Student: The target is a DUF4352 domain-containing protein, or possibly one domain of it: MLMVGTVGPFTAVDGSDESVSTKMRVSVRSAKYMSAAELGASHEPKRGQYVVLTLTIKNVGNETGRFSPYGAMRCQDGAGARDCTTRESVGGRDVDRQYAPGQSVTGSVVLDVVRRGGTVTYFDAPGRPSFTVLLPS

The starting design is an 87-residue minibinder: SEESEEVIEEKIKKLLKAMTKLELKFMLENGYENDAEDFADYVIYNLEKNGFISPKEDKKYLKKIKKYVKENFEEIKKEIKKALKEK

Computed backbone of the complex, before any changes:
């Protein structure tokens, strides 16, 4: 369980060969609730409100690794669990990419959540949790 | 372009051949497969990330792709299942 301001490990597994993997690191820089207007978004959030999750993703291993948040993060709160990722962007660098050994990128993922608080979990395969971030209330 | 349904169909076929086993599993199992609109957005995302369309693609063309995917929702899911078996 990671909180804002903390760092944790995760493993990037090759999509075609699970025996190939690399060590990754995720740093949770900030998590901020924003309205569509504050974000400059084209759409209102479907579920209630946007969360801008700012992360640093780094490949600390020896193989190329992938971080692919869209369609691979689920939020859980008192109302249940669901995919909360969006295609909304706040500008800056895109963390959704391949990472060469040593590569580090800081950028944001925009989530659409029902309630404040709860958790968001990244999945490195369907049904396989990788890391979890505790969202501020 | 307007001859584009055949072009769109071909792009999707090429996408499915290029995608990894894991990527194909996500297309069927991340929850987006339960809603044609969400599924179409996910197909567009994958087309972009695999280089079959530009990140700055024309909005009218994106709407055509989205319409095609929604109209062929079940057929495309069947094609994904077939592609997954071939990996």
């Amino acid at each position: 369980m990671l909180m804002v301001g903390t760092v944790g490990p995760f493993t990037a597994v090759d999509g075609s060969d699970e025996s190939v993997s690399t060590k990754m690191r995720v740093s949770v820089r900030s998590a901020k609730y924003m309205s569509a207007a504050e974000l400059g978004a084209s759409h209102e959030p479907k579920r209630g409100q946007y969360v801008v999750l700012t992360l640093t993703i780094k490949n600390v291993g020896n193989e190329t690794g992938r971080f692919s948040p869209y369609g691979a993060m689920r939020c859980q709160d008192g109302a249940g669990a669901r995919d909360c990722t969006t295609r909304e962007s706040v500008g800056g660098r895109d963390v959704d990419r391949q990472y060469a050994p040593g590569q580090s990128v800081t950028g944001s993922v925009v989530l659409d959540v029902v309630r404040r608080g709860g958790t968001v979990t990244y999945f490195d395969a369907p049904g396989r949790p990788s890391f979890t971030v505790l969202l501020p209330s | 372009s307007e001859e584009s349904e055949e072009v769109i169909e071909e792009k999707i076929k090429k996408l499915l051949k290029a995608m990894t086993k894991l990527e194909l599993k996500f297309m069927l199992e991340n929850g987006y497969e339960n809603d044609a609109e969400d599924f179409a957005d996910y197909v567009i995302y994958n087309l972009e990330k695999n280089g079959f369309i530009s990140p700055k693609e024309d909005k009218k063309y994106l709407k055509k792709i989205k319409k095609y995917v929604k109209e062929n929702f079940e057929e495309i899911k069947k094609e994904i299942k077939k592609a997954l078996k071939e990996k």

Where does it sit?

Tutor: Its second and third helices lie across target strands and loops, including a nonpolar patch at A72, A125 and P126, the ring of Y70, and several charged residues. All structures and binding changes here are computed, not measured.

Student: Binder K21 grazes target G15. Binder Y32 rests on target Y70, G71 and D83, hydrogen-bonding to D83 and T85. Binder Y45 lies against target Y70, R87 and D96, hydrogen-bonding to D96. Are K21Y, Y32E and Y45N together likely to hurt?

Tutor: Yes, they likely hurt badly, leaving no reliable binding pose. Losing two well-connected tyrosines is a plausible cause, but no single mutation can be blamed.

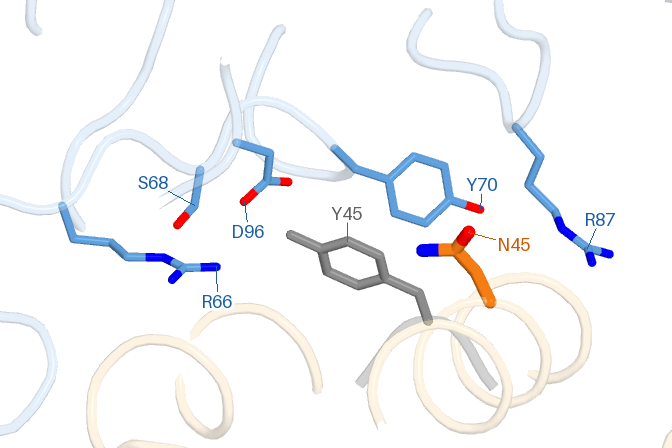
Y45N near target Y70, R87 and D96, with the old side chain gray, the new one orange and target residues blue. Only one of the repeated predictions is pictured each time, with dashes for its possible hydrogen bonds; some don't hold up in repeat predictions, and the text doesn't count them.

Student: Characterise Y45F with E48L. Both are on helix 3, where E48 forms a salt bridge with target R87.

Tutor: Very unfavourable: predicted binding suffers, and the binder's placement becomes uncertain. Phenylalanine lacks the hydroxyl that bonds to target D96, and leucine cannot form a salt bridge, so either polar loss may matter.

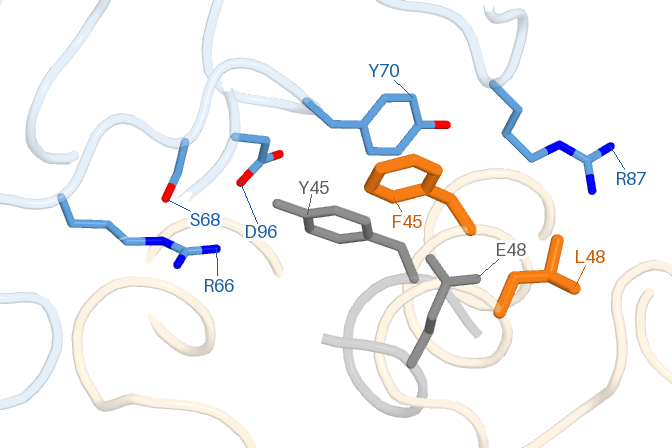
Y45F and E48L near target Y70, R87 and D96.

Student: K25, on helix 2, leans on target P126. After K25F with Y45D, which removes the ring beside target Y70, how well does the design bind?

Tutor: Probably far less well, with no dependable pose. Aspartate might be repelled by target D96, though K25F could also contribute.

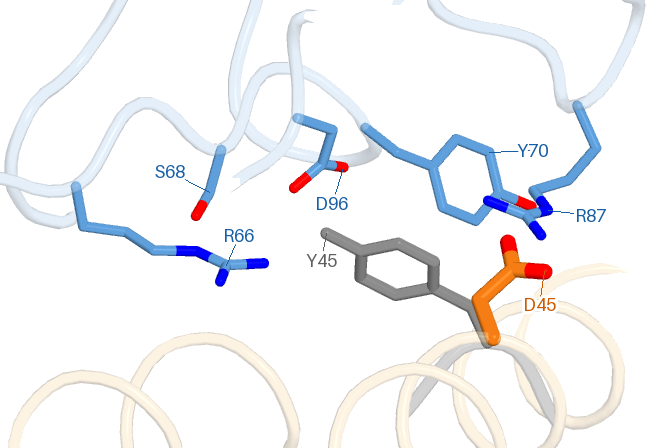
Y45D laid onto the earlier pose, near target Y70, R87 and D96.

Student: Is K25V alone, at that contact with target P126, a gain or a loss?

Tutor: Seemingly a large loss, with no convincing complex predicted. Valine may be too short to reach the proline, and its branching near the backbone suits helices poorly.

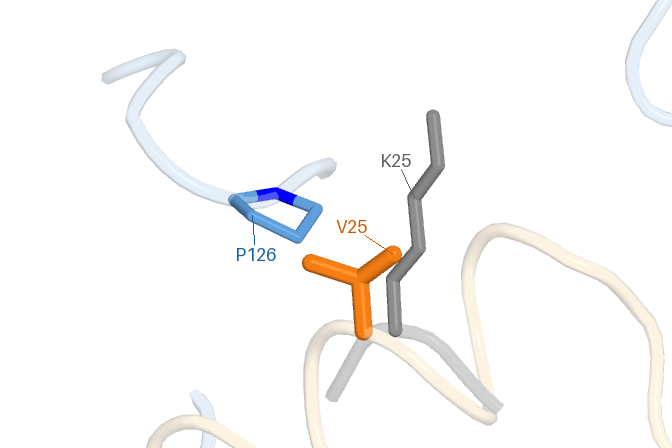
K25V beside target P126.

Student: Binder loop residue T20 touches target G15. Is T20G likely to hurt when combined with Y32V and E48L, at the contacts with target D83 and R87?

Tutor: Yes, the combination is predicted to hurt. G20 and V32 make no lasting contact, and L48 only brushes target R87. Binder L22 shifts from target G15 to E18, and binder E33 pairs with target R74, apparently without making up the losses.

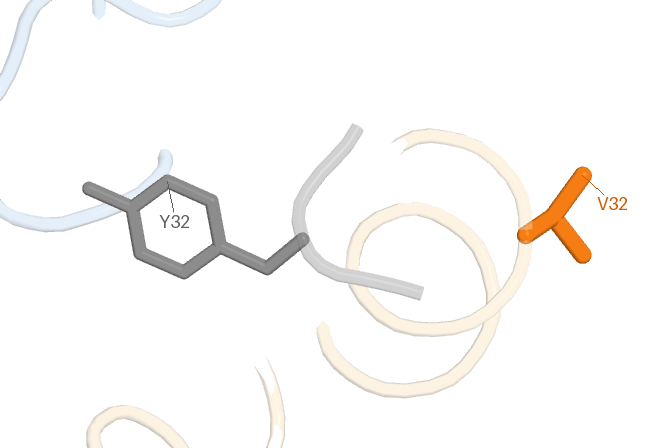
Y32V with the old binder laid onto the new pose, and no target residue near enough to draw.

Student: Characterise E48K alone, at the salt bridge to target R87.

Tutor: Strongly unfavourable: modelled binding suffers, and no clear pose remains. Lysine beside arginine probably turns attraction into repulsion.

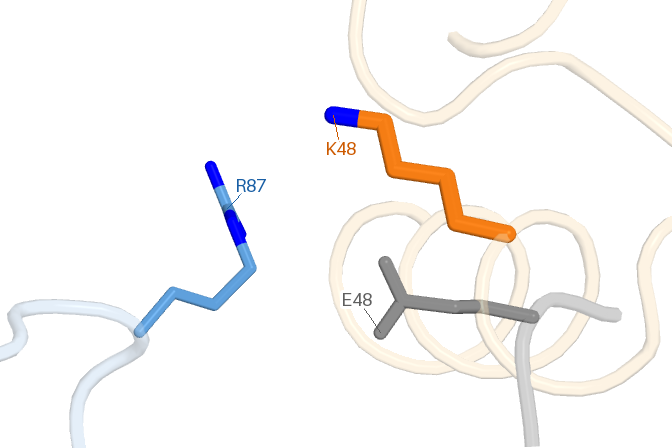
E48K beside target R87.

Student: F26, on helix 2, nestles against target A72, D124, A125 and P126. After F26K, plus Y45H and E48K beside target R87, how well does the design bind?

Tutor: Probably much less well, and it cannot be placed reliably. E48K alone could account for that, so this says little about the other two.

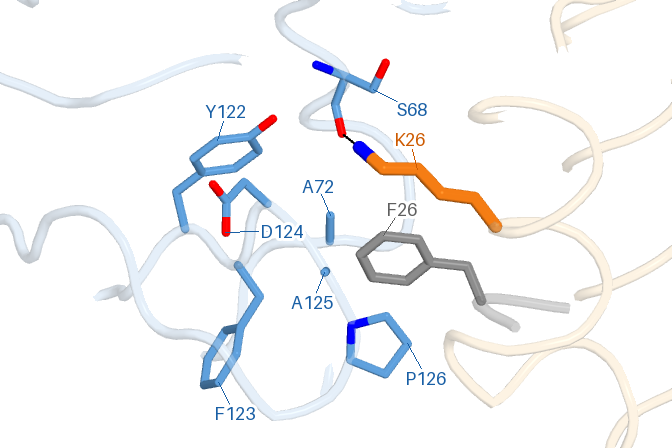
F26K near target A72, F123, D124, A125 and P126.

Student: L22, on helix 2, touches target G15 and A125, with a backbone hydrogen bond to G15. Is L22I a gain or a loss?

Tutor: A predicted gain, and it becomes the working design. I22 keeps target A125 but moves its backbone bond and some packing to target E18. Binder E33 pairs with target R74, while binder N30 loses its bond to target G71. The differently branched side chain may reseat the helix.

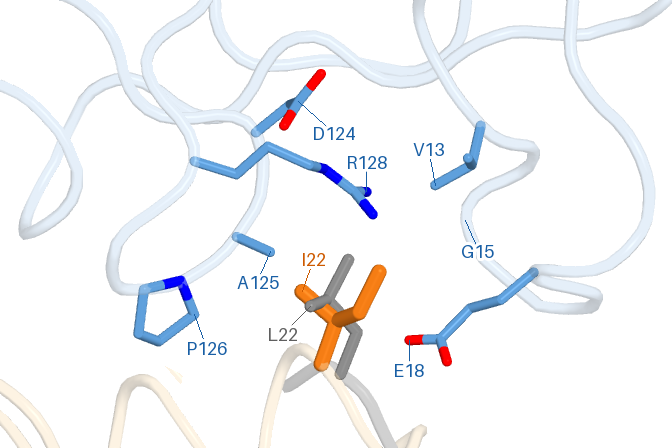
L22I near target V13, G15, E18 and A125.

Student: Binder T20 now touches target S16 and hydrogen-bonds to E18. Binder E23 skims target G15 and E18, and binder F26 covers the nonpolar patch. Are T20E, E23Q and F26P likely to hurt?

Tutor: Yes, likely severely, with no trustworthy pose. Proline is a natural suspect because it removes the ring and disrupts helical hydrogen bonding, but its effect is not isolated.

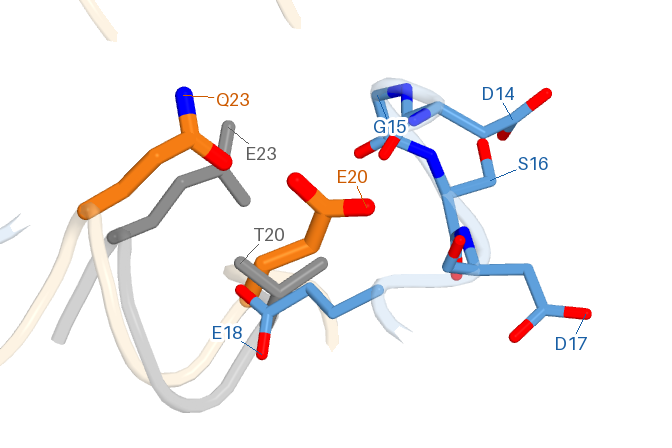
T20E and E23Q laid onto the earlier pose, near target G15, S16 and E18.

Student: Characterise T20D, at that same loop contact, with N30F on helix 2, where asparagine just reaches target D83.

Tutor: Favourable: predicted binding improves, and both join L22I in the working design. D20 touches target G15 and forms a salt bridge with target R66, while F30 settles on target G71. Binder K21 and I22 gain backbone bonds to target G15, and binder K49 no longer crowds the like-charged target R66. Better charge pairing and added packing could both contribute.

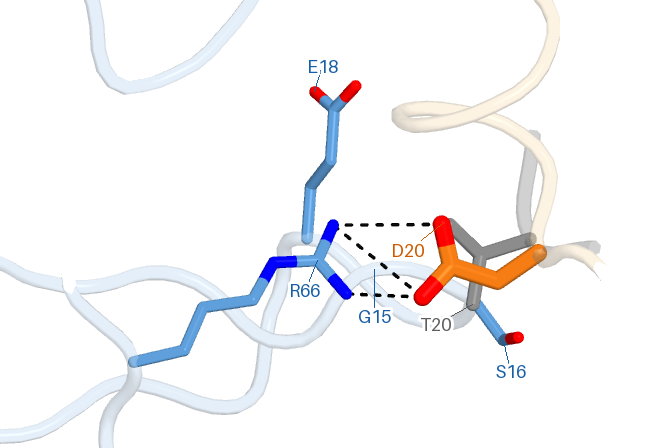
T20D near target G15, S16, E18 and R66.

Student: Binder loop residue N34 lightly contacts target D83. After N34Y, how well does the design bind?

Tutor: Probably less well than before. Y34 lies against target D83 and hydrogen-bonds to its backbone, while binder Y42 loses target G71. These contacts do not clearly explain the decline.

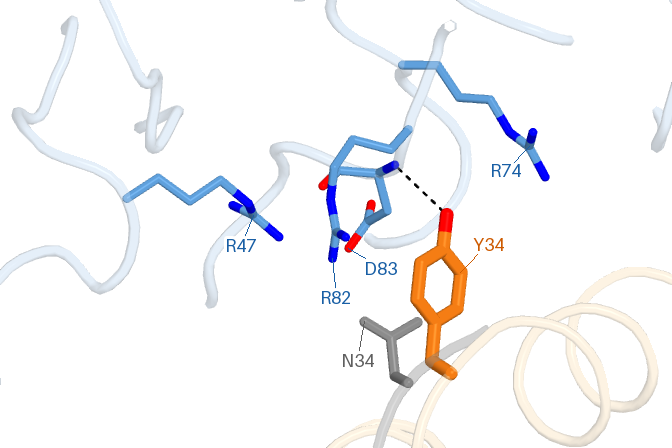
N34Y near target R74, R82 and D83.

Student: Binder Y45 still contacts target Y70, R87 and D96. Is Y45L a gain or a loss?

Tutor: Seemingly a heavy loss, with no settled pose predicted. Leucine offers neither a flat ring nor a polar group, which may suit this partly charged surface poorly.

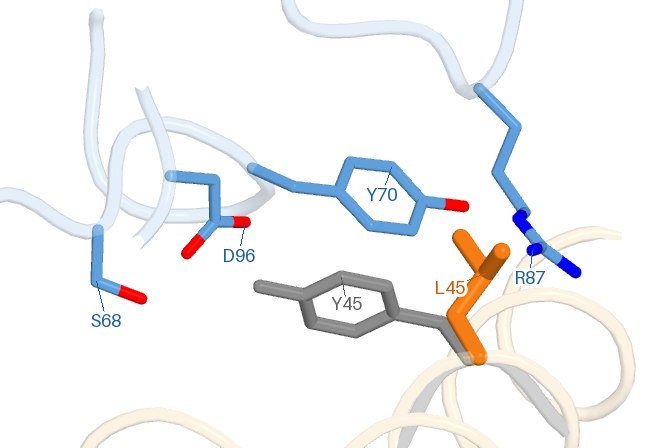
Y45L laid onto the earlier pose, near target Y70, R87 and D96.

Student: E29, on helix 2, now only grazes target R74 and P126. Is E29A likely to hurt?

Tutor: No, the interaction probably stays about the same, and the working design is unchanged. A29 makes no persistent contact, suggesting that the glutamate contributes little here.

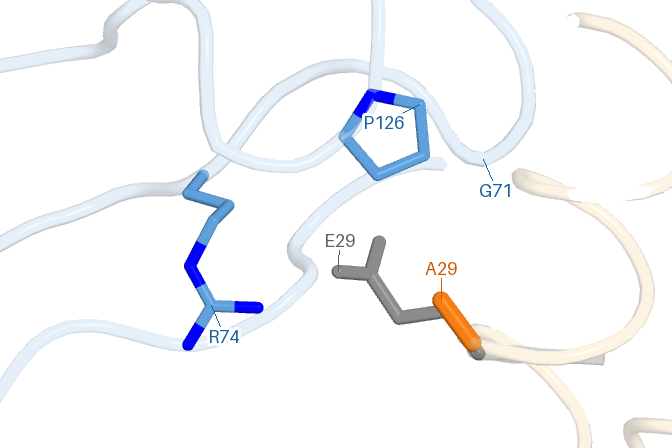
E29A near target G71, R74 and P126.

Student: Characterise F26V, replacing the ring that lies on target A72 and F123 through P126.

Tutor: Neutral: predicted binding is essentially unaltered, and F26 stays. V26 touches target G71 and P126, while binder F30 and Y42 make new contacts with target Y70. Those adjustments may compensate for the smaller side chain.

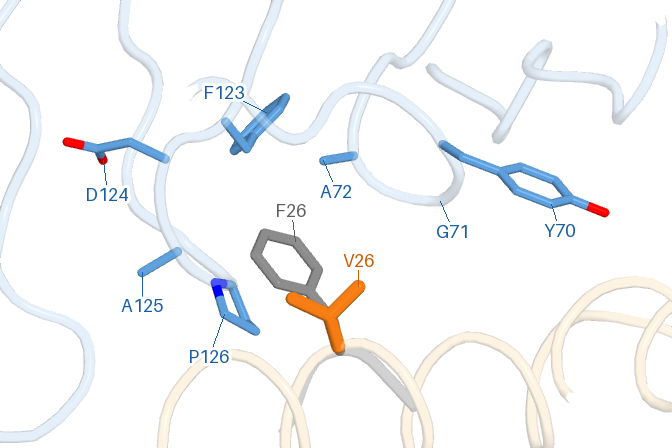
F26V near target Y70, G71, A72 and P126.

Student: Binder E33 pairs with target R74, binder N34 brushes target D83, and binder Y45 bonds to target D96. After E33Y, N34H and Y45N, how well does the design bind?

Tutor: Probably about as well as before, so this combination is not carried forward. Y33 has no stable contact, H34 touches and hydrogen-bonds to target D83, and N45 retains only target Y70. Tyrosine at 45 is therefore not always required. Perhaps polar asparagine suits the site better than leucine, or H34 offsets the losses.

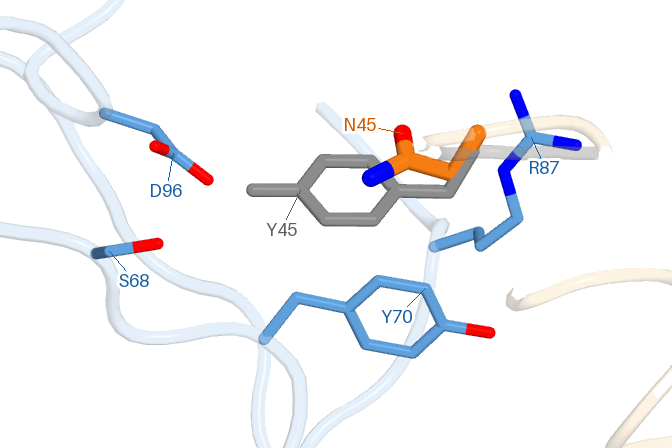
Y45N near target S68, Y70, R87 and D96.

Student: I44, on helix 3, scarcely reaches target R87, and binder E29 and N34 have their light contacts with target R74 and D83. Are E29A, N34H and I44W together a gain or a loss?

Tutor: A computed gain, and all three enter the working design. H34 again engages target D83, and binder E33 gains a bond to that residue's backbone. A29 makes no lasting contact, and W44 only skims target R87. The bonds to D83 are a plausible reason, but no mutation earns individual credit.

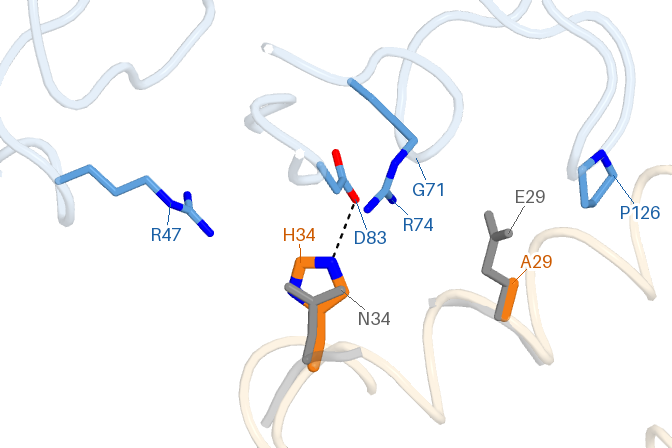
N34H and E29A near target R74, D83 and P126.

Student: Binder F26 still covers target A72 and F123 through P126. Is F26R likely to hurt?

Tutor: No, predicted binding stays about level, and F26 is kept. R26 rests on target G71 and A72 and hydrogen-bonds to the backbones of target S68, F123 and D124. These bonds may substitute for the ring's packing.

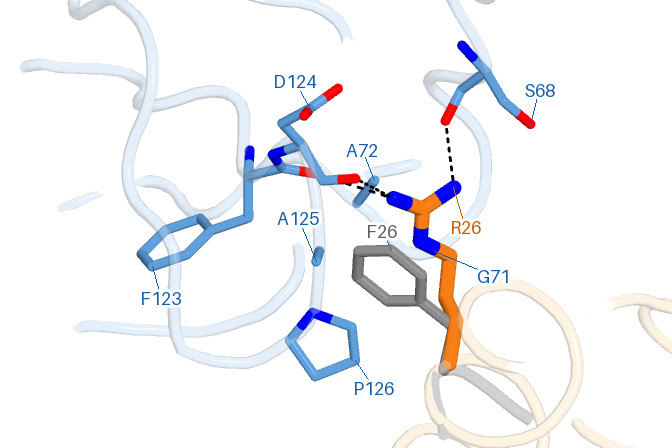
R26 in place of F26, near target S68, G71, A72, F123 and D124.

Student: Which design is best overall?

Tutor: The one carrying T20D, L22I, E29A, N30F, N34H and I44W, which has a confidently modelled interface and is predicted to bind far better than the start: SEESEEVIEEKIKKLLKAMDKIELKFMLAFGYEHDAEDFADYVWYNLEKNGFISPKEDKKYLKKIKKYVKENFEEIKKEIKKALKEK

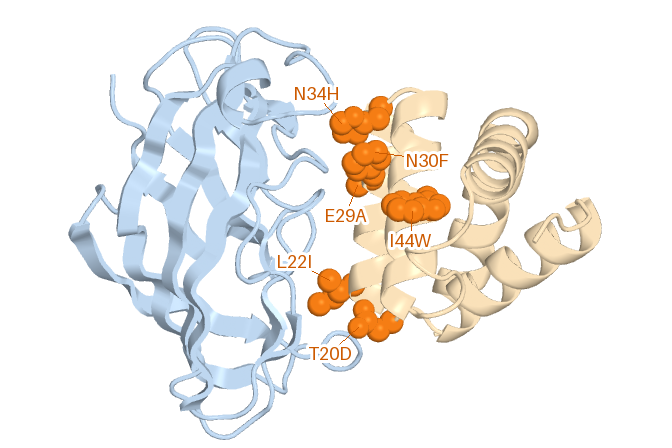
The whole final complex, with the target pale blue, the binder pale orange and side chains that differ from the start as orange spheres.

Student: What does this target want from a binder?

Tutor: The predictions favour a nonpolar centre surrounded by matching charges. On the binder, I22 lies against target V13, G15 and A125, and K25 and F26 cover target P126. Binder rings F30, Y42 and Y45 gather around target Y70. Binder acids meet target bases: D20 and E23 with R66, E33 with R74, D38 with K46, and E48 with R87. Binder H34 adds a hydrogen bond to target D83, although its benefit, like those of D20 and F30, appears only in combination.

The predictions argue against lysine at binder position 48, valine at 25, leucine at 45 and tyrosine at 34. Tyrosine is the safest choice at 45, and probably at 32, where the evidence comes only from combined mutations. Position 29 tolerates alanine, and position 26 accepts valine or arginine, each with a different set of contacts.